Antibody substitutions against nucleoside diphosphate kinase

The antibody Fv studied here covers a patch of helices and loops on nucleoside diphosphate kinase, where lysines and acidic side chains lie among a few valines and leucines. Nothing has been tested at the bench: all structures and changes in binding are computational predictions.

Target sequence: MERTFIMIKPDGVKRKMIGEIFKRFEQKGYKLESIKSLVPGVEIIRKHYKEHVNKPFYKSLEEFMTSGMVIPMVWSGINIISGARKIAGATNPNDADIGTIRGDYATEVDNNLVHTSDSPKSAEEEINTWFDVSELKSSN

Starting antibody: VH: QVQLVQSGAEVKKPGASVKVSCKAFGYSFTNEASHWVRQAPGQGLEWVGWIVMDNDRRNYAQKFQGRVTMTRDTSISTAYMELSRLRSDDTAVYYCARRTYGAGVLRIWGQGTMVTVSS VL: DIQMTQSPSSVSASVGDRVTIACRASESISDSLNWYQQRPGKAPQLLIYAAFLLLSGVPSRFSGSGSGTDFTLTINSLQPEDFATYYCQQDKHALRTFGGGTKLEIK

Predicted structure:
Amino acid sequence: MERTFIMIKPDGVKRKMIGEIFKRFEQKGYKLESIKSLVPGVEIIRKHYKEHVNKPFYKSLEEFMTSGMVIPMVWSGINIISGARKIAGATNPNDADIGTIRGDYATEVDNNLVHTSDSPKSAEEEINTWFDVSELKSSN
Amino acid sequence: QVQLVQSGAEVKKPGASVKVSCKAFGYSFTNEASHWVRQAPGQGLEWVGWIVMDNDRRNYAQKFQGRVTMTRDTSISTAYMELSRLRSDDTAVYYCARRTYGAGVLRIWGQGTMVTVSS
Amino acid sequence: DIQMTQSPSSVSASVGDRVTIACRASESISDSLNWYQQRPGKAPQLLIYAAFLLLSGVPSRFSGSGSGTDFTLTINSLQPEDFATYYCQQDKHALRTFGGGTKLEIK
Repeated sequence: MERTFIMIKPDGVKRKMIGEIFKRFEQKGYKLESIKSLVPGVEIIRKHYKEHVNKPFYKSLEEFMTSGMVIPMVWSGINIISGARKIAGATNPNDADIGTIRGDYATEVDNNLVHTSDSPKSAEEEINTWFDVSELKSSN
Repeated sequence: QVQLVQSGAEVKKPGASVKVSCKAFGYSFTNEASHWVRQAPGQGLEWVGWIVMDNDRRNYAQKFQGRVTMTRDTSISTAYMELSRLRSDDTAVYYCARRTYGAGVLRIWGQGTMVTVSS
Repeated sequence: DIQMTQSPSSVSASVGDRVTIACRASESISDSLNWYQQRPGKAPQLLIYAAFLLLSGVPSRFSGSGSGTDFTLTINSLQPEDFATYYCQQDKHALRTFGGGTKLEIK
């Protein structure tokens, strides 16, 4: 079963959108495999955004992502990597369709509520960045 | 800041067992695995296994299966590694190490426990 | 098991030199590679994670590169405190493995 990484960003938490975001993935029929909350340190944010660490916008992104609680999650389902991206909507909310999380609830790319993995490679890397193997073995 | 403090050095005879403790001090820690790594004198690092503090899940390197048992006591924030049927080539410094917040990186290390196995 | 091979096993160098240490994985580990420094009598300390990311407080003279199977640690302008043993370690799989180490000695 395909897995993906989904994370509610600090703005999604501060705006009290946890329940609504979670509901949209659960009601689609996807399975929650793991969930946690934390205020991230700089090291995990640098690992998550490692492709961007040398870009001009990175410092402000790091400050934003360490500014409050996030909710990282692992979900599974048929074609879930593509499906979760459709539910989230376009990264720029101004391009996101009505009916998507970003289209319904966000107006700015810097405050777009949620992160979803964009490929099977990114999903595997992001799951391993935020979760240890001990956290992914829920039957144990 | 989290700190790991290990039990003192041990001298054992072949065939005996040793139990090394690793106590965590500081902030929250219970959903992370406690890793054990050993280093024989003049040799490199060798991973032994891990145990999760809050759900008692364990994983051991194949070389140590059947001889190592890892346990924990969450009430005192302590992980244990017991190695049985000791041989002279088990002489090593045994380290405990932990990640923080779910990353795969062993950031926090104990000071090490020297275990000497000699006749 | 993923085998990690380091080279050289030792290197002699002087303060101010540039040193490069190689690490090779037996299969692709993407960038799931960490570098540790171990001074004599001390526990290992993390320097670099995700192949190239420096841990906070690590001097900028340290750098890491590579992806897949081939990785390097580079130390520019060696300082006296840099004479130690360096280990690579993969964390792609739950069964972590270390390289054999590279001892950096003063010439």

Antibody residues carry H: for the heavy chain or L: for the light chain, and target residues have no prefix. Numbering is sequential along each chain. Each mutant is made from and compared with the template, the best design so far.

Problem: How does the starting antibody respond to changing H:Gly102 to Ser and H:Gly104 to Asn in CDR-H3?

Solution: Computed binding holds about level, and the template stays. Where glycine only grazes Lys47, H:Asn104 hydrogen-bonds to the backbone of Asn128 and Phe131. H:Ser102 brushes Glu43 and Ile44, and the H:Ala103 backbone bonds to Lys47. New hydrogen bonds may simply replace those made with water.

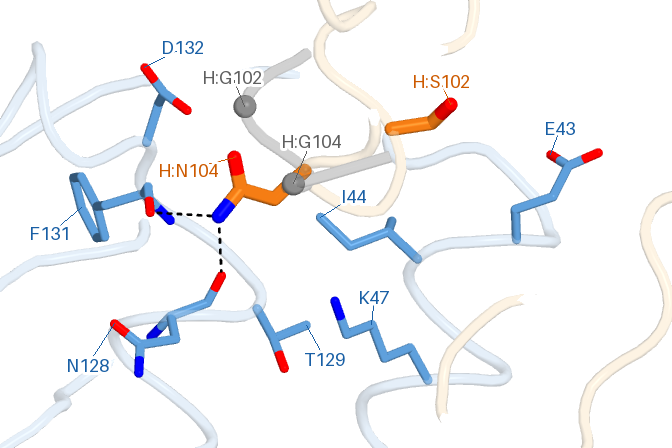
H:Gly102 to Ser and H:Gly104 to Asn, with old side chains gray, new ones orange, and target residues including Glu43, Asn128 and Phe131 blue. The close-ups each come from a single predicted structure, whose polar contacts are dashed; the text counts only contacts that most of the models share.

Problem: What does H:Gly104 to Asn do alone?

Solution: The mutant scores about even and is not kept. The amide again bonds to the backbone of Asn128 and Phe131, and also rests against Asp132, without evident benefit.

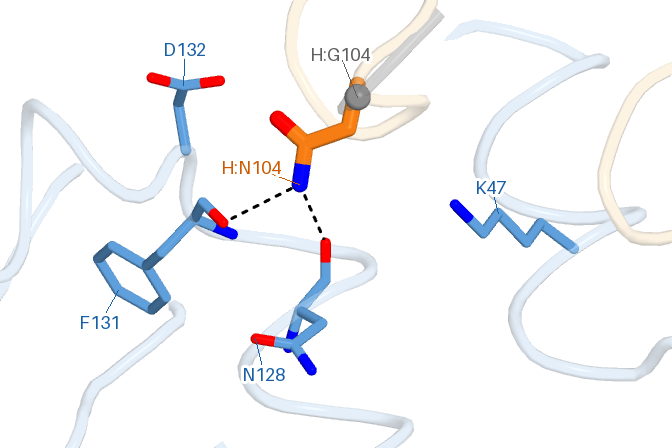
H:Gly104 to Asn, near Lys47, Asn128, Phe131 and Asp132.

Problem: What if H:Gly104 to Asn comes with its neighbor, H:Ala103 to Ser?

Solution: Computed binding goes up, and this becomes the template. Both new side chains make only glancing contact, H:Ser103 with Glu43 and H:Asn104 with Lys47, Asn128 and Thr129. Elsewhere, L:Ala50 settles against Lys47, H:Arg99 trades its salt bridge with Asp132 for one with Glu135, and L:Ser56 loses a hydrogen bond to Glu43. Serine makes the difference, perhaps by reseating the loop, though it may need the asparagine beside it.

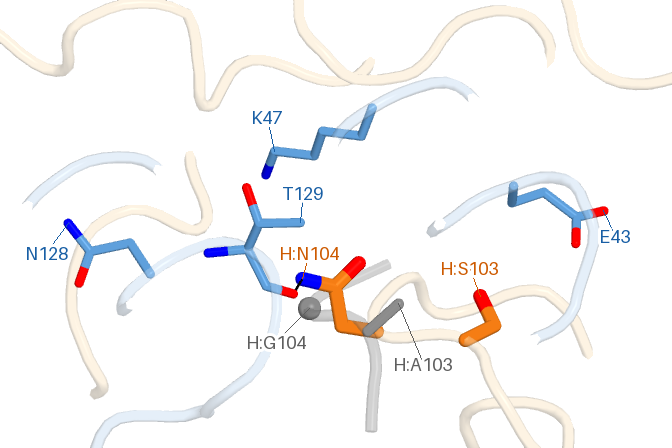
H:Ala103 to Ser and H:Gly104 to Asn near Glu43, Lys47, Asn128 and Thr129, with the old binder laid onto the new pose.

Problem: What follows from H:Gly102 to Pro with H:Leu106 to Ile, both in CDR-H3?

Solution: This pair scores below the template. There, H:Gly102 forms a backbone hydrogen bond with Gly41. Proline, rigid and lacking an amide hydrogen, lies against Leu38 and Ile44 instead, while H:Tyr101 loses its hydrogen bond and packing with Val39. H:106 has no steady contact either way, so proline is the likelier cause.

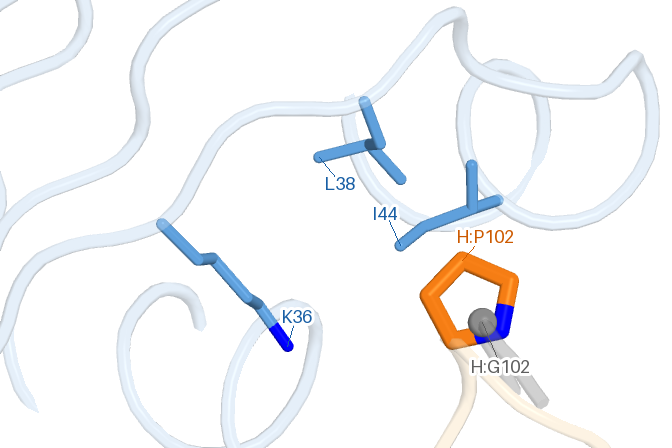
H:Gly102 to Pro near Lys36, Leu38 and Ile44, with the old binder laid onto the new pose.

Problem: How do framework L:Tyr49 to Lys and CDR-L3 L:Arg96 to Lys fare together?

Solution: Computed binding goes down sharply. In the template, the tyrosine lies against Glu43 and hydrogen-bonds to its backbone, while the arginine forms a salt bridge with Asp132. The mutant cannot be placed reliably on the target, so its contacts are unknown, and neither substitution can be singled out.

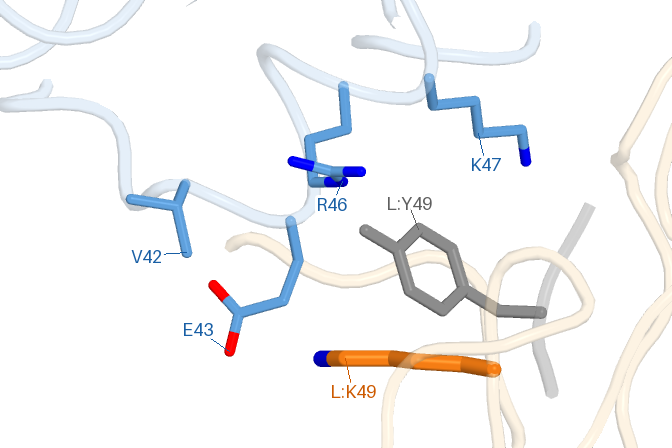
L:Tyr49 to Lys, near Val42, Glu43, Arg46 and Lys47.

Problem: Within CDR-H3, what is the effect of H:Arg99 to Lys plus H:Gly102 to Ser?

Solution: The mutant scores below the template. The shorter lysine rests on Asp132 instead of pairing with Glu135. Serine gives up the Gly41 backbone bond, and H:Tyr101 lets go of Val39. Any of these losses could matter, and new H:Asn104 contacts with Phe131 and Asp132 apparently do not compensate.

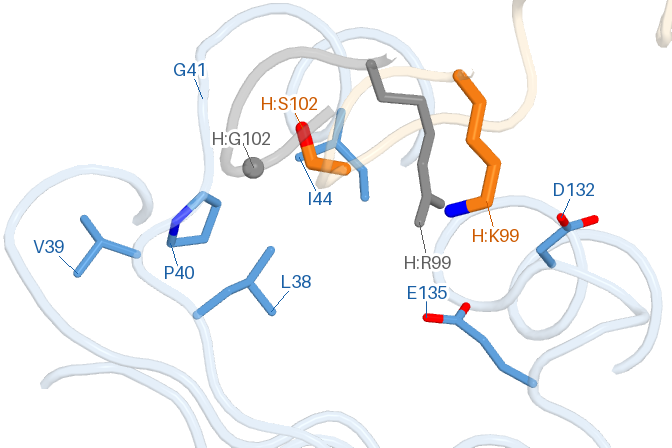
H:Arg99 to Lys and H:Gly102 to Ser, near Val39, Gly41, Asp132 and Glu135.

Problem: What happens on changing H:Glu32 to Tyr in CDR-H1?

Solution: Computed binding goes down. Neither residue touches the target steadily, but H:Tyr101 stops packing against Val39, suggesting that the bulky ring disturbs CDR-H3.

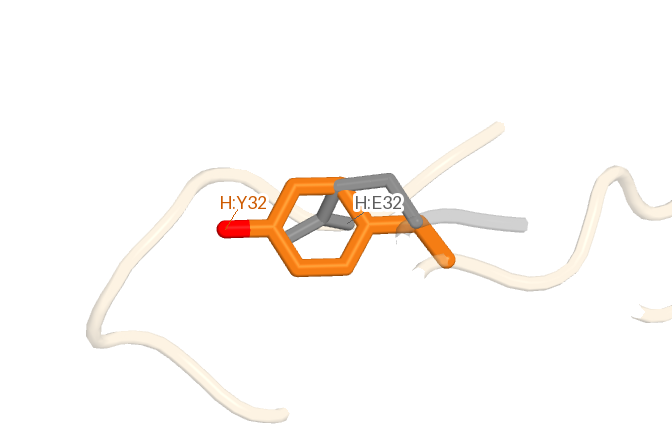
H:Glu32 to Tyr, with no target residue close enough to draw.

Problem: Next door, does H:Asn31 to Gly matter?

Solution: Computed binding is essentially unchanged, and the template stays. Both residues merely skim Glu135, so this side chain seems to contribute little.

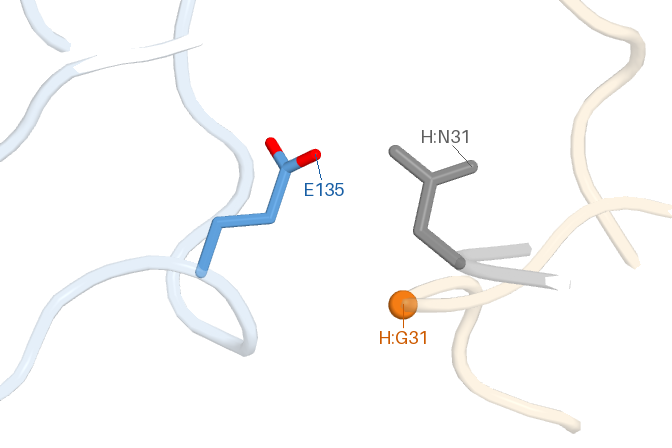
H:Asn31 to Gly, near Glu135.

Problem: In CDR-L2, what comes of L:Ala50 to Tyr?

Solution: It scores far below the template. Tyrosine keeps alanine's contact with Lys47 and also reaches Lys50, but the salt bridge between L:Asp31 and Lys50 disappears. The ring plausibly displaces a charge pair worth more than the added packing.

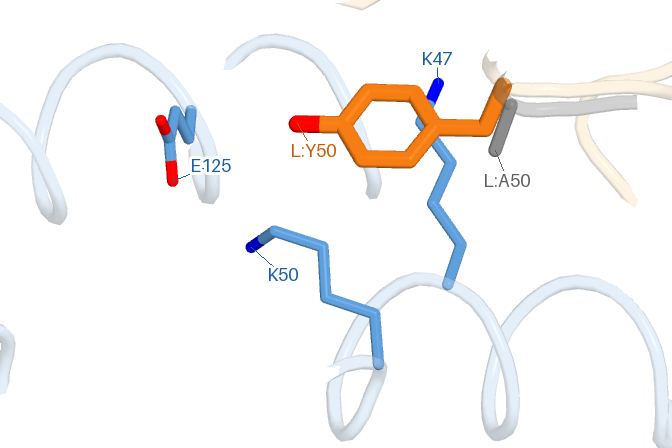
L:Ala50 to Tyr, near Lys47, Lys50 and Glu125.

Problem: What about L:Tyr49 to Arg with L:Arg96 to Asn?

Solution: Computed binding goes down steeply, and no trustworthy pose emerges. The ring against Glu43 and the charge facing Asp132 are removed together, so their separate costs are unknown.

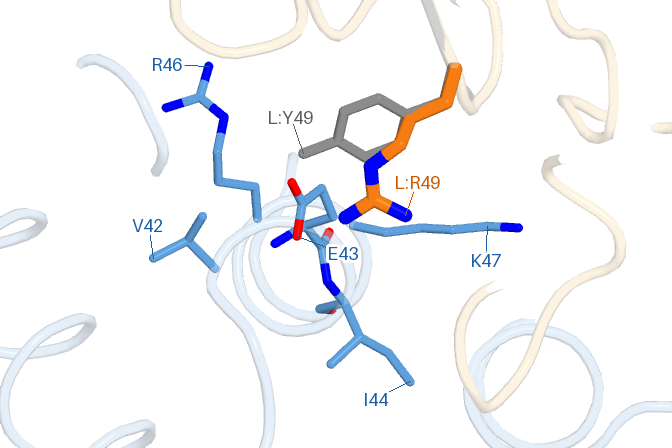
L:Tyr49 to Arg near Glu43, Arg46 and Lys47, with the mutant laid onto the template's pose.

Problem: How does L:Arg96 to Ser fare alone?

Solution: It scores below the template. Short, neutral serine loses the Asp132 salt bridge and finds no steady contact in its place, which supports a useful role for that charge pair.

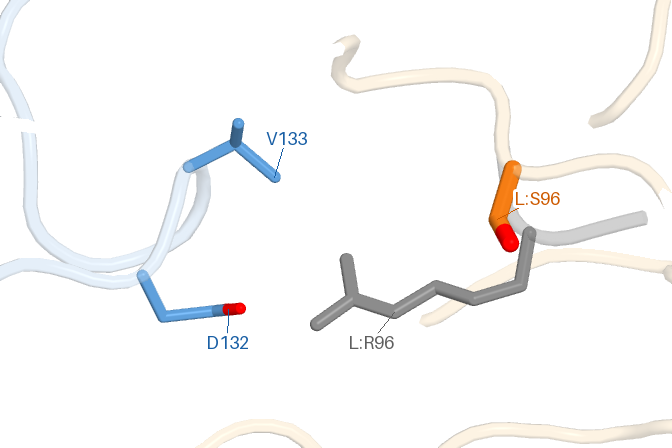
L:Arg96 to Ser, near Asp132 and Val133.

Problem: What results from L:Asp91 to Gly and L:Ala94 to Leu in CDR-L3?

Solution: Computed binding goes down by a large margin. Leucine sits against Val133 as alanine does, L:91 has no steady contact before or after, and H:Tyr101 loses its packing with Val39. These contacts hardly explain so large a drop or show which substitution causes it.

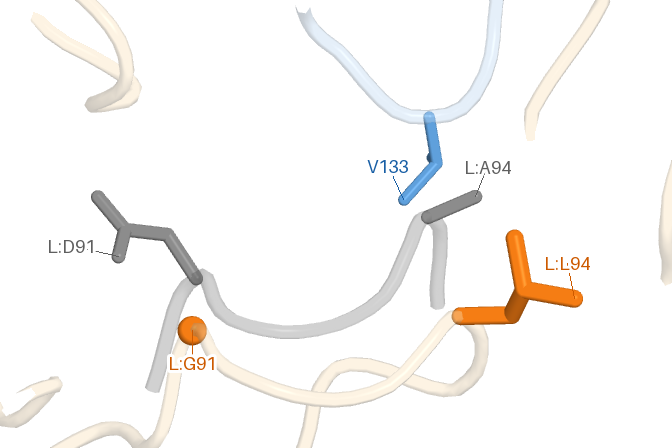
L:Asp91 to Gly and L:Ala94 to Leu, shown with Val133.

Problem: What does H:Leu106 to Ile do by itself?

Solution: This mutant scores above the template and replaces it. Neither side chain steadily contacts the target, but neighboring H:Val105 now leans on Glu43. Isoleucine branches closer to the backbone and may steer the loop into a better fit. The result also strengthens the case against proline in the earlier pair.

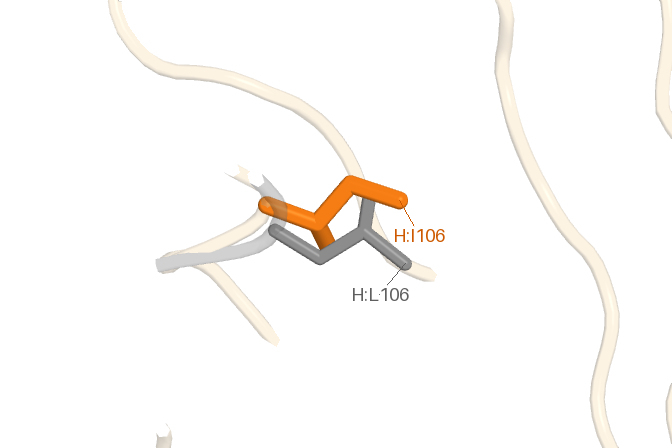
H:Leu106 to Ile, with no target residue close enough to draw.

Problem: How do L:Ser30 to Asn in CDR-L1 and L:Leu55 to Lys in CDR-L2 perform together?

Solution: They score far below the new template. L:30 loses a faint contact with Glu125, and lysine only grazes Glu43, despite its opposite charge, where leucine packs against it. The CDR-H3 hydrogen bonds to Val39 and Gly41 vanish, and H:Asn104 leaves Ile44 to bond with Lys47. Lost nonpolar packing may unsettle the loop, but neither substitution is tested alone.

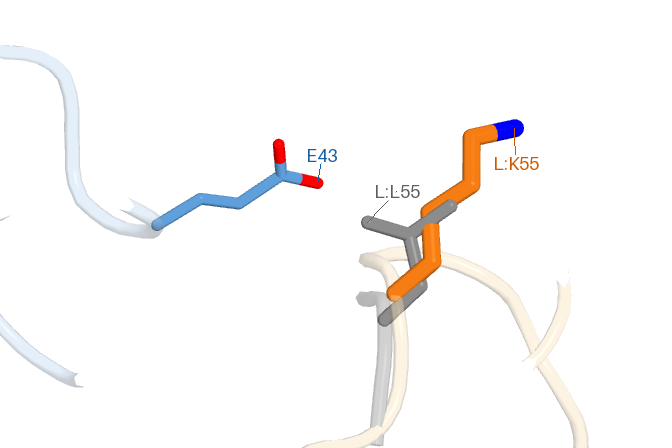
L:Leu55 to Lys, near Glu43.

Problem: What is the effect of L:Ala94 to Glu in CDR-L3?

Solution: Computed binding barely moves, so alanine stays. Glutamate rests against Val133 too, suggesting that this contact can accommodate a longer, charged side chain.

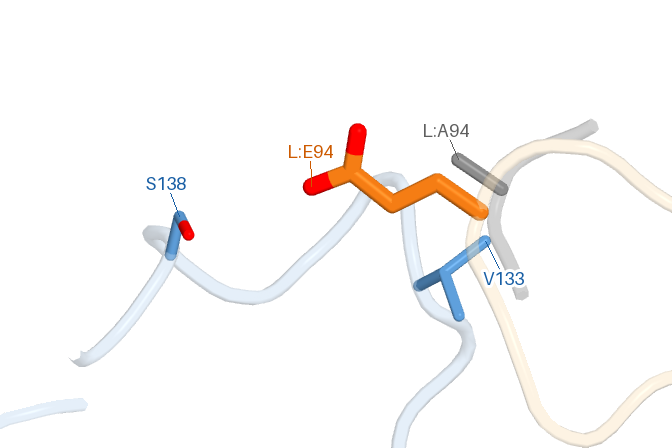
L:Ala94 to Glu, near Val133 and Ser138.

Problem: And if L:Ala94 to Glu is combined with H:Gly102 to Ser?

Solution: Computed binding goes down heavily. The Val133 contact persists, but CDR-H3 loses its hydrogen bonds to Gly41 and Val39 and its packing on Ile44 and Glu43, as H:Asn104 turns to Asn128, Phe131 and Asp132. Since the glutamate alone is neutral, serine is the likely cause. Its earlier tolerance alongside H:Asn104 fits, because the starting antibody has no steady Gly41 bond to lose.

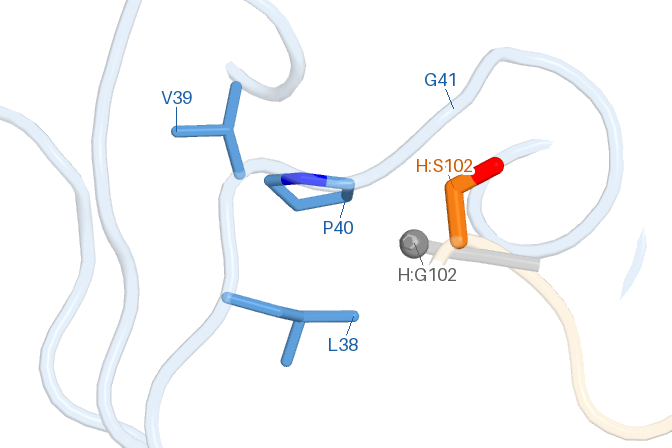
H:Gly102 to Ser, near Leu38, Val39, Pro40 and Gly41.

The best design overall carries H:Ala103 to Ser, H:Gly104 to Asn and H:Leu106 to Ile. It scores far above the starting antibody, and its interface is predicted with moderate confidence.

Final antibody: VH: QVQLVQSGAEVKKPGASVKVSCKAFGYSFTNEASHWVRQAPGQGLEWVGWIVMDNDRRNYAQKFQGRVTMTRDTSISTAYMELSRLRSDDTAVYYCARRTYGSNVIRIWGQGTMVTVSS VL: DIQMTQSPSSVSASVGDRVTIACRASESISDSLNWYQQRPGKAPQLLIYAAFLLLSGVPSRFSGSGSGTDFTLTINSLQPEDFATYYCQQDKHALRTFGGGTKLEIK

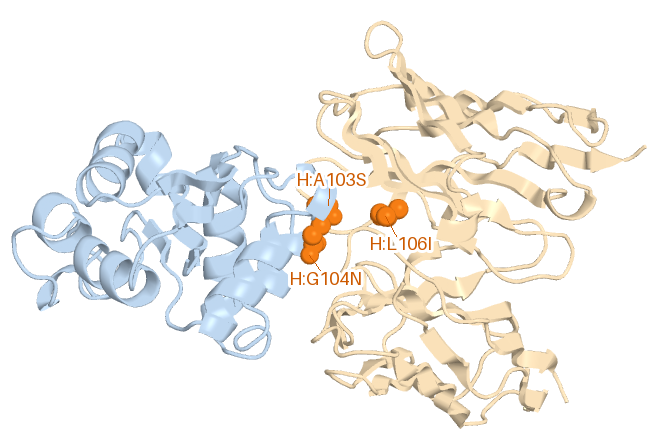
The whole final complex, with the target pale blue, the binder pale orange and the side chains that differ from the start as orange spheres.

Against this target, the predictions favor a CDR-H3 that lies along the stretch from Leu38 to Ile44. Aromatic H:Tyr101 covers Leu38 and Val39 and bonds to the Val39 backbone, H:Gly102 pairs with Gly41, and H:Asn104 and H:Val105 rest on Ile44 and Glu43. Small, polar H:Ser103 and branched H:Ile106 appear to help indirectly.

Around that loop, the favored design pairs opposite charges: H:Arg99 with Glu135, H:Arg107 with Glu43, L:Asp31 with Lys50, L:Lys92 with Glu124 and L:Arg96 with Asp132. Aromatic or nonpolar L:Tyr49, L:Ala50, L:Phe52, L:Leu53 and L:Leu55 cover the surface from Glu43 to Lys50, while H:Trp50, H:Val52 and H:Arg57 meet Ser134. Many of these contacts are untested by substitution.

The predictions argue against replacing glycine at H:102 once it pairs with Gly41, placing a bulky ring at L:50 or H:32, or removing the charge at L:96. Less certainly, since the evidence comes from paired substitutions, they disfavor positive charges at L:49 and L:55, and glycine at L:91 together with leucine at L:94.